Q: The target is an exonuclease domain-containing protein from Vibrionaceae, possibly just one domain of it: MWATLDFEASGLSEQSYPIEVGYSLPDGTGNSLLINPLTASDVWQYWDDYAEQEIHQISRQILQQDGMQVVEVCQHLNAVLGQYEQVFCDSQWDLFWLGRLYHAAHMRPSFTLTEVGMWLLRENGIERSHFQQTLANLGPSKHRAEWDAKQIRQAIDQLTR

The starting design is a 63-residue minibinder: MLEKVTDEKLSKMSDEELMELFKEVVKDPEGNEDLQTFIGYLAENVDDKTTEKFMKVMWEALQ

In silico complex, binder last:
């Protein structure tokens, strides 16, 4: 039994932080949570206007108005994802953003996030390029975390059947 | 393969020792569980300013 997880971030920088987290569960359900950066440390100030305009379409005002507190996000993820043996993501960047999120909450994940390419190669002999091609064949990313997490799940299911 | 990372092991280390071990853990292709244990330890036990140094090292290693 495993789940998938995806982040959207303020940009691609060592100072970047997660702004949305989404997951997909074995029962076909999922969720996404916006993350209010004002509830984290002051270091959550990096913002890439190109990412907002061309990639995720999520404004800082929306995050401030609708985003959850970082502690509440981490508590939710632990409650939902802590029951699965494995949680997969499609990039090492998600490992970085998980770390930044949980540090801001002063918490620890109750689950292990594994970049799926590492797992597919180790456990199934499947190359990362094959996973990436399978994922691309499902269609373009919508850059919304729940949707992207669901596509990651579909790609894994196709490769491991 | 590196020795397993545990909270007990980390709690006995100086910041300098922690940084040197972290650099080895981030480079280990089989070190995902150890990396996440290490990051969890930092989140619970180390201040924001010090942790930022570790996160920069992680970022560079993942490029």
């Amino acid at each position: 039994m495993w789940a998938t997880l995806d982040f959207e971030a303020s940009g691609l920088s060592e100072q970047s932080y997660p702004i949305e987290v989404g997951y997909s569960l074995p029962d076909g359900t999922g969720n996404s949570l916006l993350i209010n950066p004002l509830t984290a440390s002051d270091v959550w100030q990096y913002w890439d206007d190109y990412a907002e305009q061309e990639i995720h379409q999520i404004s800082r005002q929306i995050l401030q108005q609708d985003g959850m507190q970082v502690v509440e996000v981490c508590q939710h993820l632990n409650a939902v994802l802590g029951q699965y043996e494995q949680v997969f993501c499609d990039s090492q960047w998600d490992l970085f953003w998980l770390g930044r999120l949980y540090h801001a909450a002063h918490m620890r994940p109750s689950f292990t996030l594994t970049e799926v390419g590492m797992w597919l190669l180790r456990e199934n002999g499947i190359e990362r390029s094959h996973f990436q091609q399978t994922l691309a064949n499902l269609g373009p990313s919508k850059h919304r975390a729940e949707w992207d997490a669901k596509q990651i799940r579909q790609a894994i299911d196709q490769l491991t059947r | 393969m590196l020795e397993k990372v545990t909270d007990e092991k980390l709690s006995k280390m100086s910041d300098e020792e922690l940084m040197e071990l972290f650099k080895e853990v981030v480079k280990d292709p089989e070190g995902n569980e150890d990396l996440q244990t290490f990051i969890g330890y930092l989140a619970e036990n180390v201040d924001d300013k010090t942790t930022e140094k570790f996160m920069k090292v992680m970022w560079e290693a993942l490029q």

Where does it sit?

A: It lies along a helical stretch of the target from Gln92 to His103, reaching the loop around Arg108, the strand at Leu113 and the loop around Glu14. The structures and binding effects are all computed, not measured, and may be mistaken.

Q: The first step changes binder glycine 40 to alanine and alanine 43 to leucine. Gly40 grazes target Arg108, while Ala43 rests on target His103 and hydrogen-bonds through its backbone to His106. What is the binding outcome?

A: Binding is predicted to be greatly impaired. The binder shifts, setting Leu43 against target Gly99, Arg100 and His103. The added bulk may not fit the original pose.

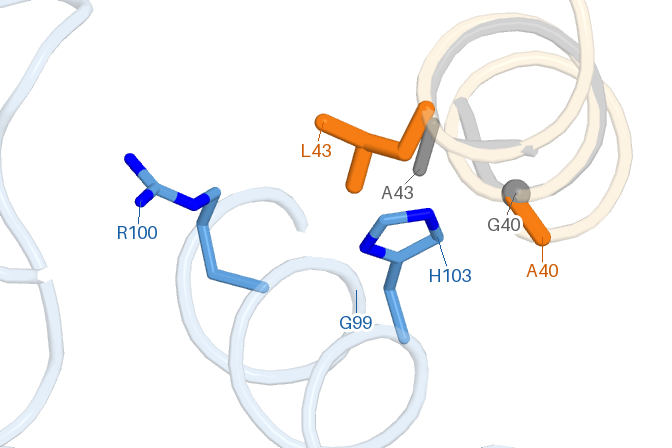
Alanine 43 to leucine and glycine 40 to alanine, with old side chains gray, new ones orange and target Gly99, Arg100 and His103 blue. Dashes in these pictures mark polar contacts in a single prediction; the text counts only contacts that most of the models share.

Q: Does alanine 43 to leucine impair binding when paired with tyrosine 41 to glutamine? Tyr41 only brushes target Arg108.

A: Yes, predicted binding is far worse. The pose moves again, and Leu43 meets target Phe96 and Gly99. Leucine, common to both steps, is the likely cause.

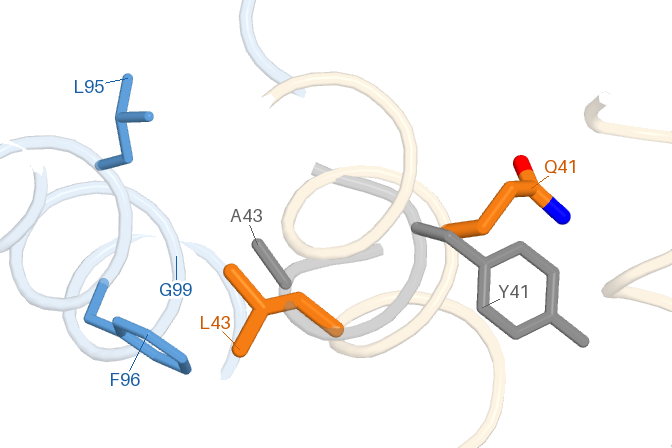
Alanine 43 to leucine and tyrosine 41 to glutamine, with target Leu95, Phe96 and Gly99.

Q: Binder Leu62 leans on target Gln92. Does leucine 62 to glutamine, with tyrosine 41 to threonine, bring stronger binding?

A: No, modelled binding weakens. Gln62 adds a hydrogen bond to the backbone of target Gln92, which perhaps fails to repay the loss of a hydrophobic side chain. Thr41 could also contribute.

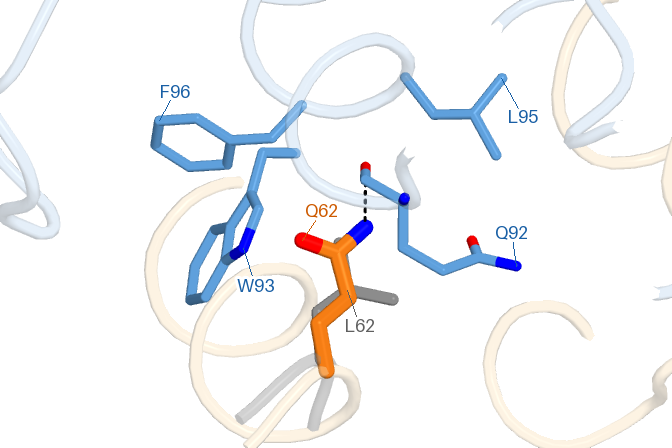
Leucine 62 to glutamine, with target Gln92, Trp93 and Phe96.

Q: Binder Asp7 forms a salt bridge with target Arg108, and Lys56 lies against target Glu14. True or false: aspartate 7 to glutamate with lysine 56 to glycine loosens binding.

A: True, and the predicted loss is large. Glu7 keeps the bridge, but Gly56 hardly reaches target Glu14. Glycine may also destabilise the binder's fourth helix.

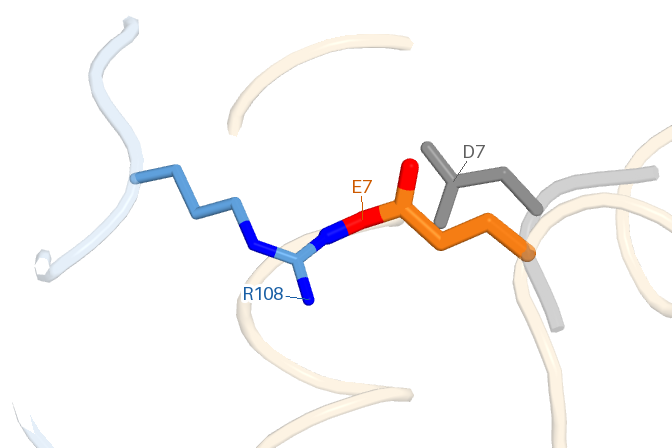
Aspartate 7 to glutamate, with target Arg108.

Q: What comes of aspartate 7 to asparagine with glutamate 30 to threonine? Glu30, in a binder loop, skims target Arg122.

A: Weaker binding is predicted. Thr30 meets target Met118, while Asn7 holds target Arg108 by a hydrogen bond only. Losing the charge pair is a plausible cause.

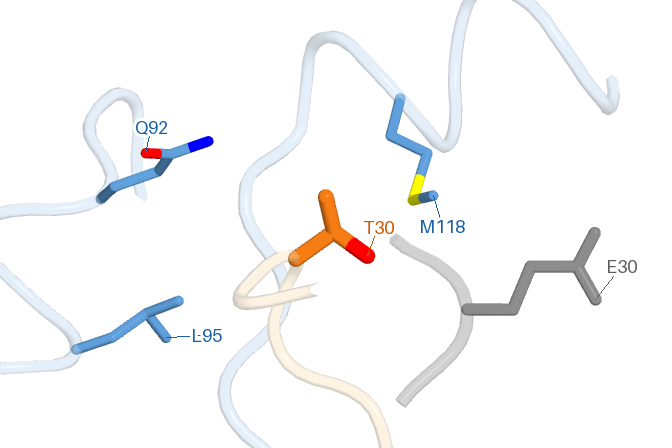
Glutamate 30 to threonine, with target Gln92, Leu95 and Met118.

Q: In the binder's third helix, Gln36 touches target Thr112 and Leu113, hydrogen-bonding to the latter's backbone. Glu44 touches target Met107 and pairs with Arg108. Do glutamine 36 to phenylalanine and glutamate 44 to isoleucine impair binding?

A: No, they improve predicted binding, and this variant replaces the starting design as the running best. Phe36 spreads across target Leu95, Leu98, Pro109, Thr112 and Leu113, and Ile44 sits on target Met107. Nonpolar contact probably suits this surface, though neither mutation can take the credit alone.

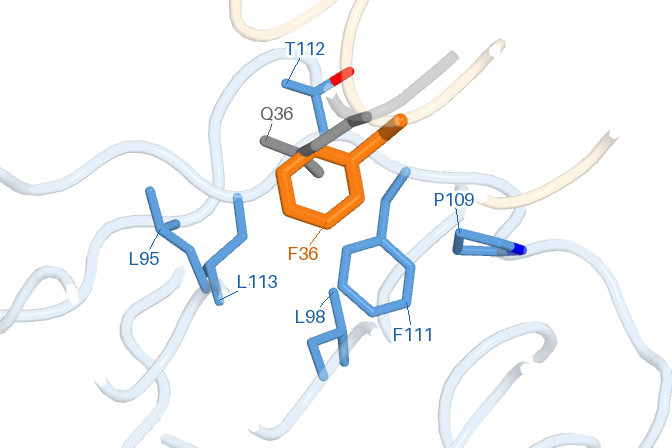
Glutamine 36 to phenylalanine, with target Leu95, Leu98, Pro109 and Leu113.

Q: Thr51, in the binder's fourth helix, contacts target His103. Does threonine 51 to phenylalanine give stronger binding than the running best?

A: Yes, stronger binding is predicted, and Phe51 is carried forward. The ring covers target Gly99, Arg100 and His103, possibly using the space left by glycine's lack of a side chain. Contacts also rearrange along the binder's third helix, so the gain may be partly indirect.

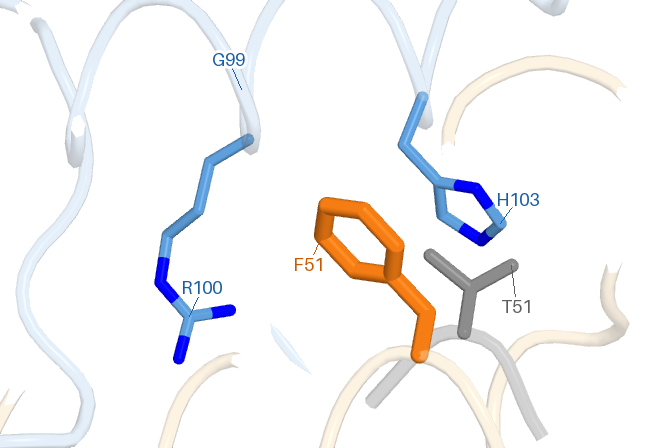
Threonine 51 to phenylalanine, with target Gly99, Arg100 and His103.

Q: Binder Trp59 lies against target Ser13, Glu14 and Trp93. True or false: tryptophan 59 to phenylalanine, with tyrosine 41 to asparagine, weakens binding.

A: False; computed binding is roughly equal, so neither is kept. Phe59 retains those contacts and touches target Phe96, suggesting that a smaller ring suffices. Asn41 stays peripheral.

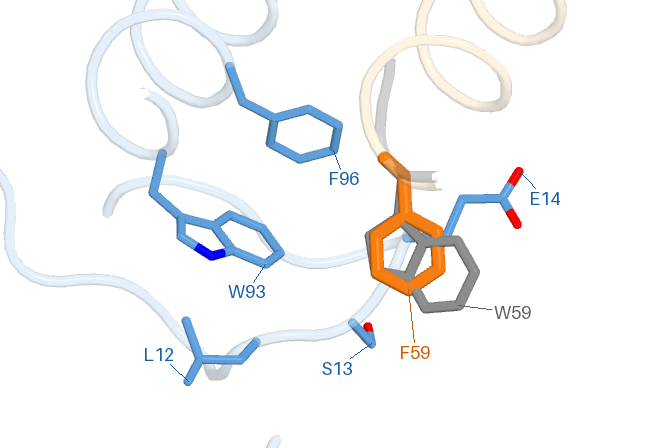
Tryptophan 59 to phenylalanine, with target Ser13, Glu14, Trp93 and Phe96.

Q: Binder Leu35 touches target Leu95, and Phe51 spans target Gly99, Arg100 and His103. How do leucine 35 to proline and phenylalanine 51 to tryptophan fare?

A: Predicted binding is impaired. Pro35 makes only faint contact, and Trp51 misses target Arg100. Proline may distort its helix, or the larger ring may fit poorly.

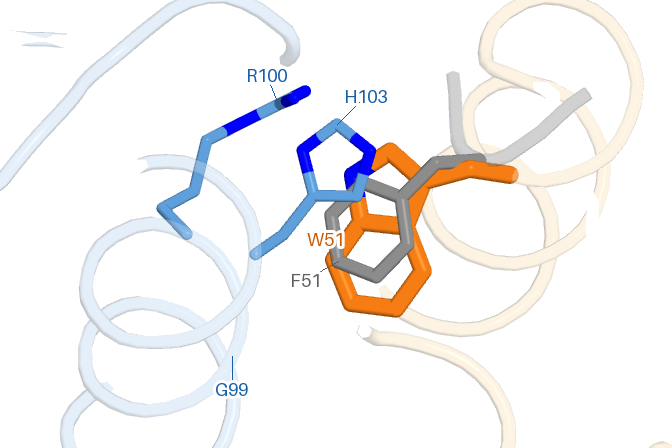
Phenylalanine 51 to tryptophan, with target Gly99, Arg100 and His103.

Q: Does phenylalanine 51 to alanine, with tyrosine 41 to tryptophan near target Arg108, impair binding?

A: No; predicted binding is left intact, and the running best stands. Ala51 touches only target His103, and Trp41 remains marginal. Binder Ile39 now reaches target Gly99, which might compensate, but the contacts do not clearly explain why the ring is dispensable here.

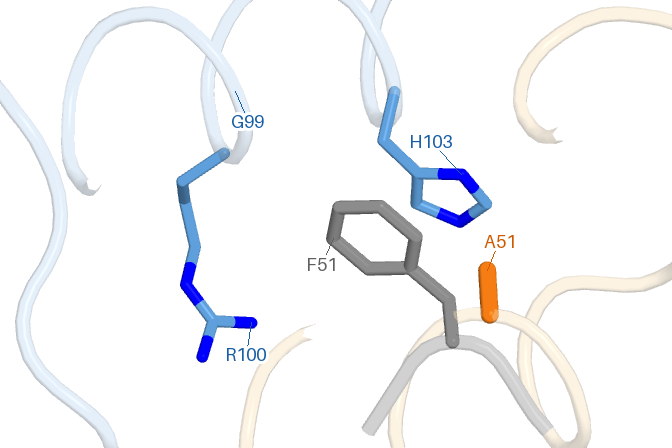
Phenylalanine 51 to alanine, with target Gly99, Arg100 and His103.

Q: Binder Glu52 makes a salt bridge with target Arg100. Does glutamate 52 to aspartate strengthen binding?

A: No; modelled binding matches the running best, so Glu52 stays. The shorter acid sits near the like-charged target Asp42 but preserves the bridge, which seems to be enough.

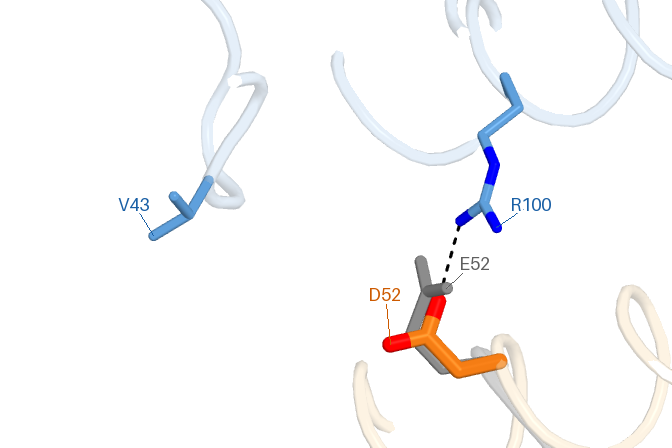
Glutamate 52 to aspartate, with target Val43 and Arg100.

Q: Val46, in a binder loop, just reaches target His103. True or false: the valine 46 to methionine variant binds less tightly.

A: False; it is expected to bind about equally and is not adopted. Met46 hydrogen-bonds to target His103 through its own backbone, so the side chain probably matters little.

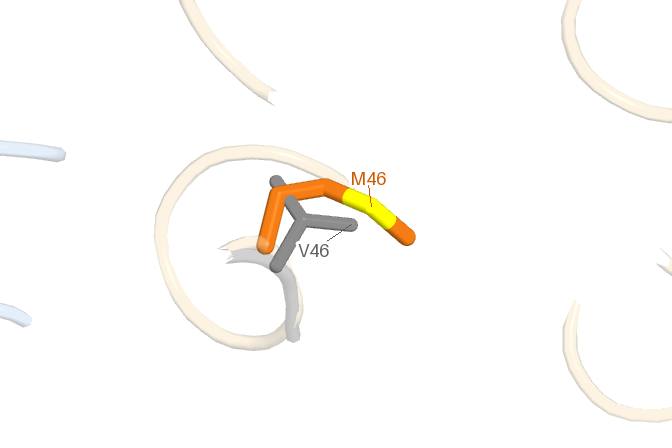
Valine 46 to methionine, with no target residue near enough to be drawn.

Q: Binder Phe36 now contacts target Leu98, Pro109 and Phe111 through Leu113. What follows from phenylalanine 36 to glutamine with phenylalanine 51 to histidine?

A: Predicted binding is essentially unchanged, and the running best holds. His51 touches only target His103, while Gln36 regains its hydrogen bond to the backbone of target Leu113. That bond may substitute for ring packing. Ile44 is still present, hinting that it contributes to the earlier gain.

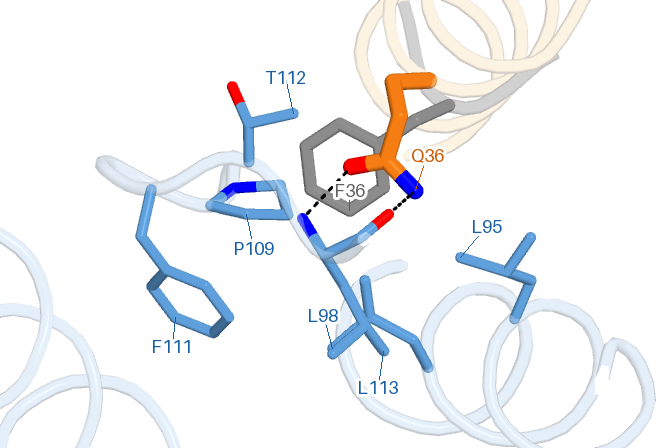
Phenylalanine 36 to glutamine, with target Pro109, Thr112 and Leu113.

Q: Does aspartate 7 to glutamate alone, at the salt bridge with target Arg108, impair binding?

A: No; computed binding is about the same, and Asp7 stays. Either acid makes the bridge. This points to Gly56 as the cause of the earlier large loss, although the surrounding design now differs.

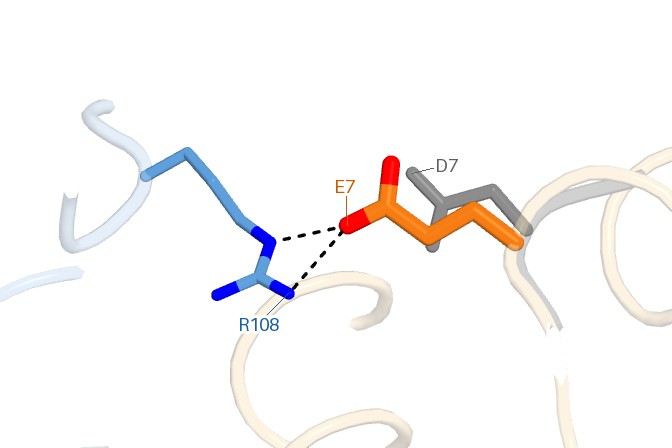
Aspartate 7 to glutamate, beside target Arg108.

Q: Binder Ile44 nestles against target His106, Met107 and Arg108. Does isoleucine 44 to glutamate, with phenylalanine 51 to tyrosine, bring stronger binding?

A: No, predicted binding weakens. Glu44 loses target His106 without recovering its salt bridge. Tyr51 hydrogen-bonds to the backbone of target Gly99 but loses Arg100. Either new polar group may be costly to shield from water.

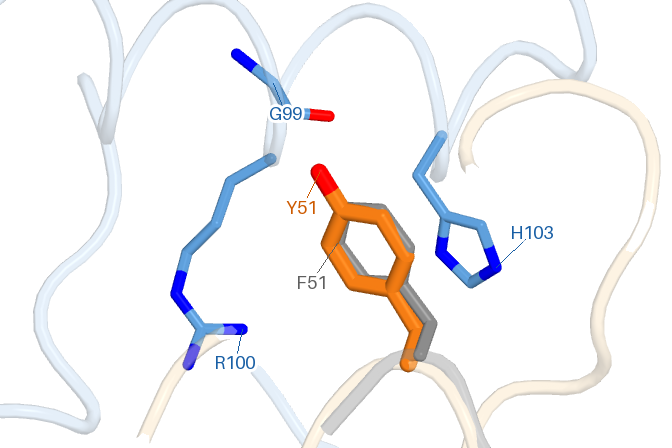
Phenylalanine 51 to tyrosine, with target Gly99, Arg100 and His103.

Q: True or false: phenylalanine 36 to tyrosine, by the target strand, with phenylalanine 51 to histidine, on the target helix, gives looser binding.

A: False; predicted binding is roughly equal, and neither is retained. Tyr36 keeps the ring's contacts and hydrogen-bonds to the backbone of target Phe111, perhaps offsetting the smaller footprint of His51.

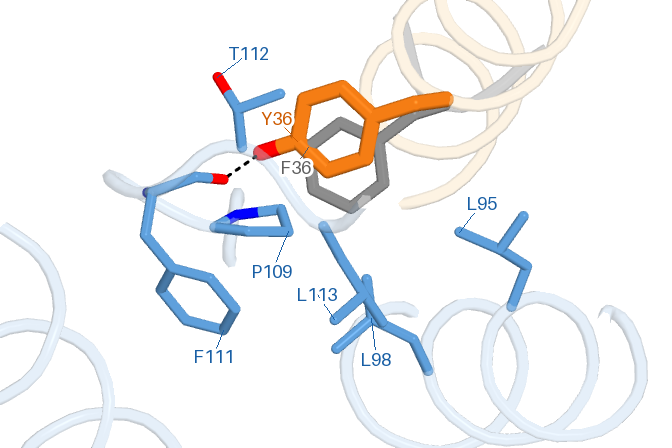
Phenylalanine 36 to tyrosine, with target Leu98, Pro109, Phe111 and Leu113.

Q: Binder Ala43 now rests on target Tyr102 and His103, and Glu30 still skims target Arg122. What is the outcome of alanine 43 to threonine with glutamate 30 to tyrosine?

A: Little change in binding is predicted, so the running best remains. Thr43 adds contact with target Gly99 and a hydrogen bond to the backbone of Met107, while Tyr30 hardly engages. Threonine seems small enough for this spot.

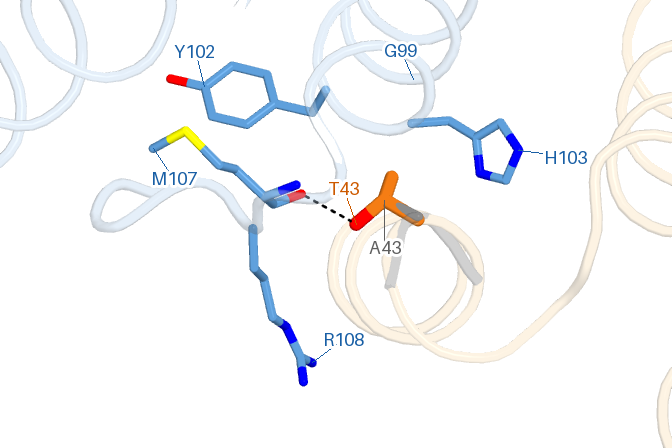
Alanine 43 to threonine, with target Gly99, Tyr102, His103 and Met107.

Q: Binder Leu62 touches target Gln92, Trp93 and Phe96, and Phe36 covers the patch around target Pro109 and Leu113. Do phenylalanine 36 to asparagine and leucine 62 to isoleucine impair binding?

A: No, they improve predicted binding, and both are kept. Asn36 touches target Thr112 and hydrogen-bonds to the backbone of Leu113, while binder Asn32 gains a hydrogen bond to target Thr114. Ile62 stays on target Gln92 and Trp93. Polar pairing along the strand may help, as may isoleucine's shape; their effects cannot be separated.

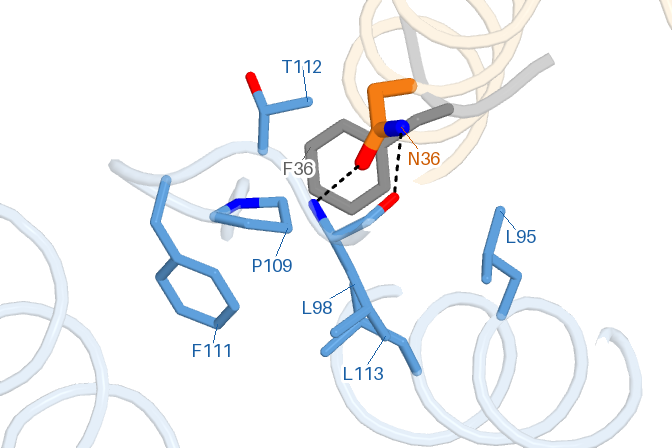
Phenylalanine 36 to asparagine, with target Pro109, Thr112 and Leu113.

Q: Which design is best overall?

A: The one carrying Asn36, Ile44, Phe51 and Ile62, which has a confidently modelled interface and is predicted to bind far better than the start: MLEKVTDEKLSKMSDEELMELFKEVVKDPEGNEDLNTFIGYLAINVDDKTFEKFMKVMWEAIQ

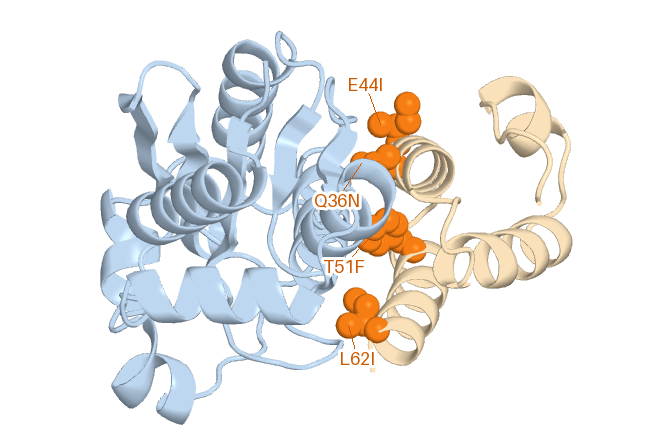
The final complex, with the target pale blue, the binder pale orange and side chains that differ from the start as orange spheres.

Q: What does this target want from a binder?

A: The predictions favor a largely hydrophobic face on the binder's third and fourth helices. Ile44 covers target His106 and Met107, and Phe51 lies over target Gly99, Arg100 and His103. Phe51 is the only gain shown in isolation, though alanine and histidine hold level there alongside other mutations. Binder Met55 and Met58, neither varied, join an aromatic residue at 59 and a branched nonpolar one at 62 around target Trp93, Leu95 and Phe96.

Position 36 accepts either a ring or an amide that bonds to the target backbone, with asparagine in the best design. Acids of either length at 7 and 52 pair with target Arg108 and Arg100 respectively, and position 43 seems to need a small side chain.

The predictions most strongly disfavor variants with leucine at 43 or glycine at 56. They also count against proline at 35, tryptophan or tyrosine at 51, glutamate at 44, glutamine at 62 and losing the charge at 7, although every one of these warnings rests on paired mutations.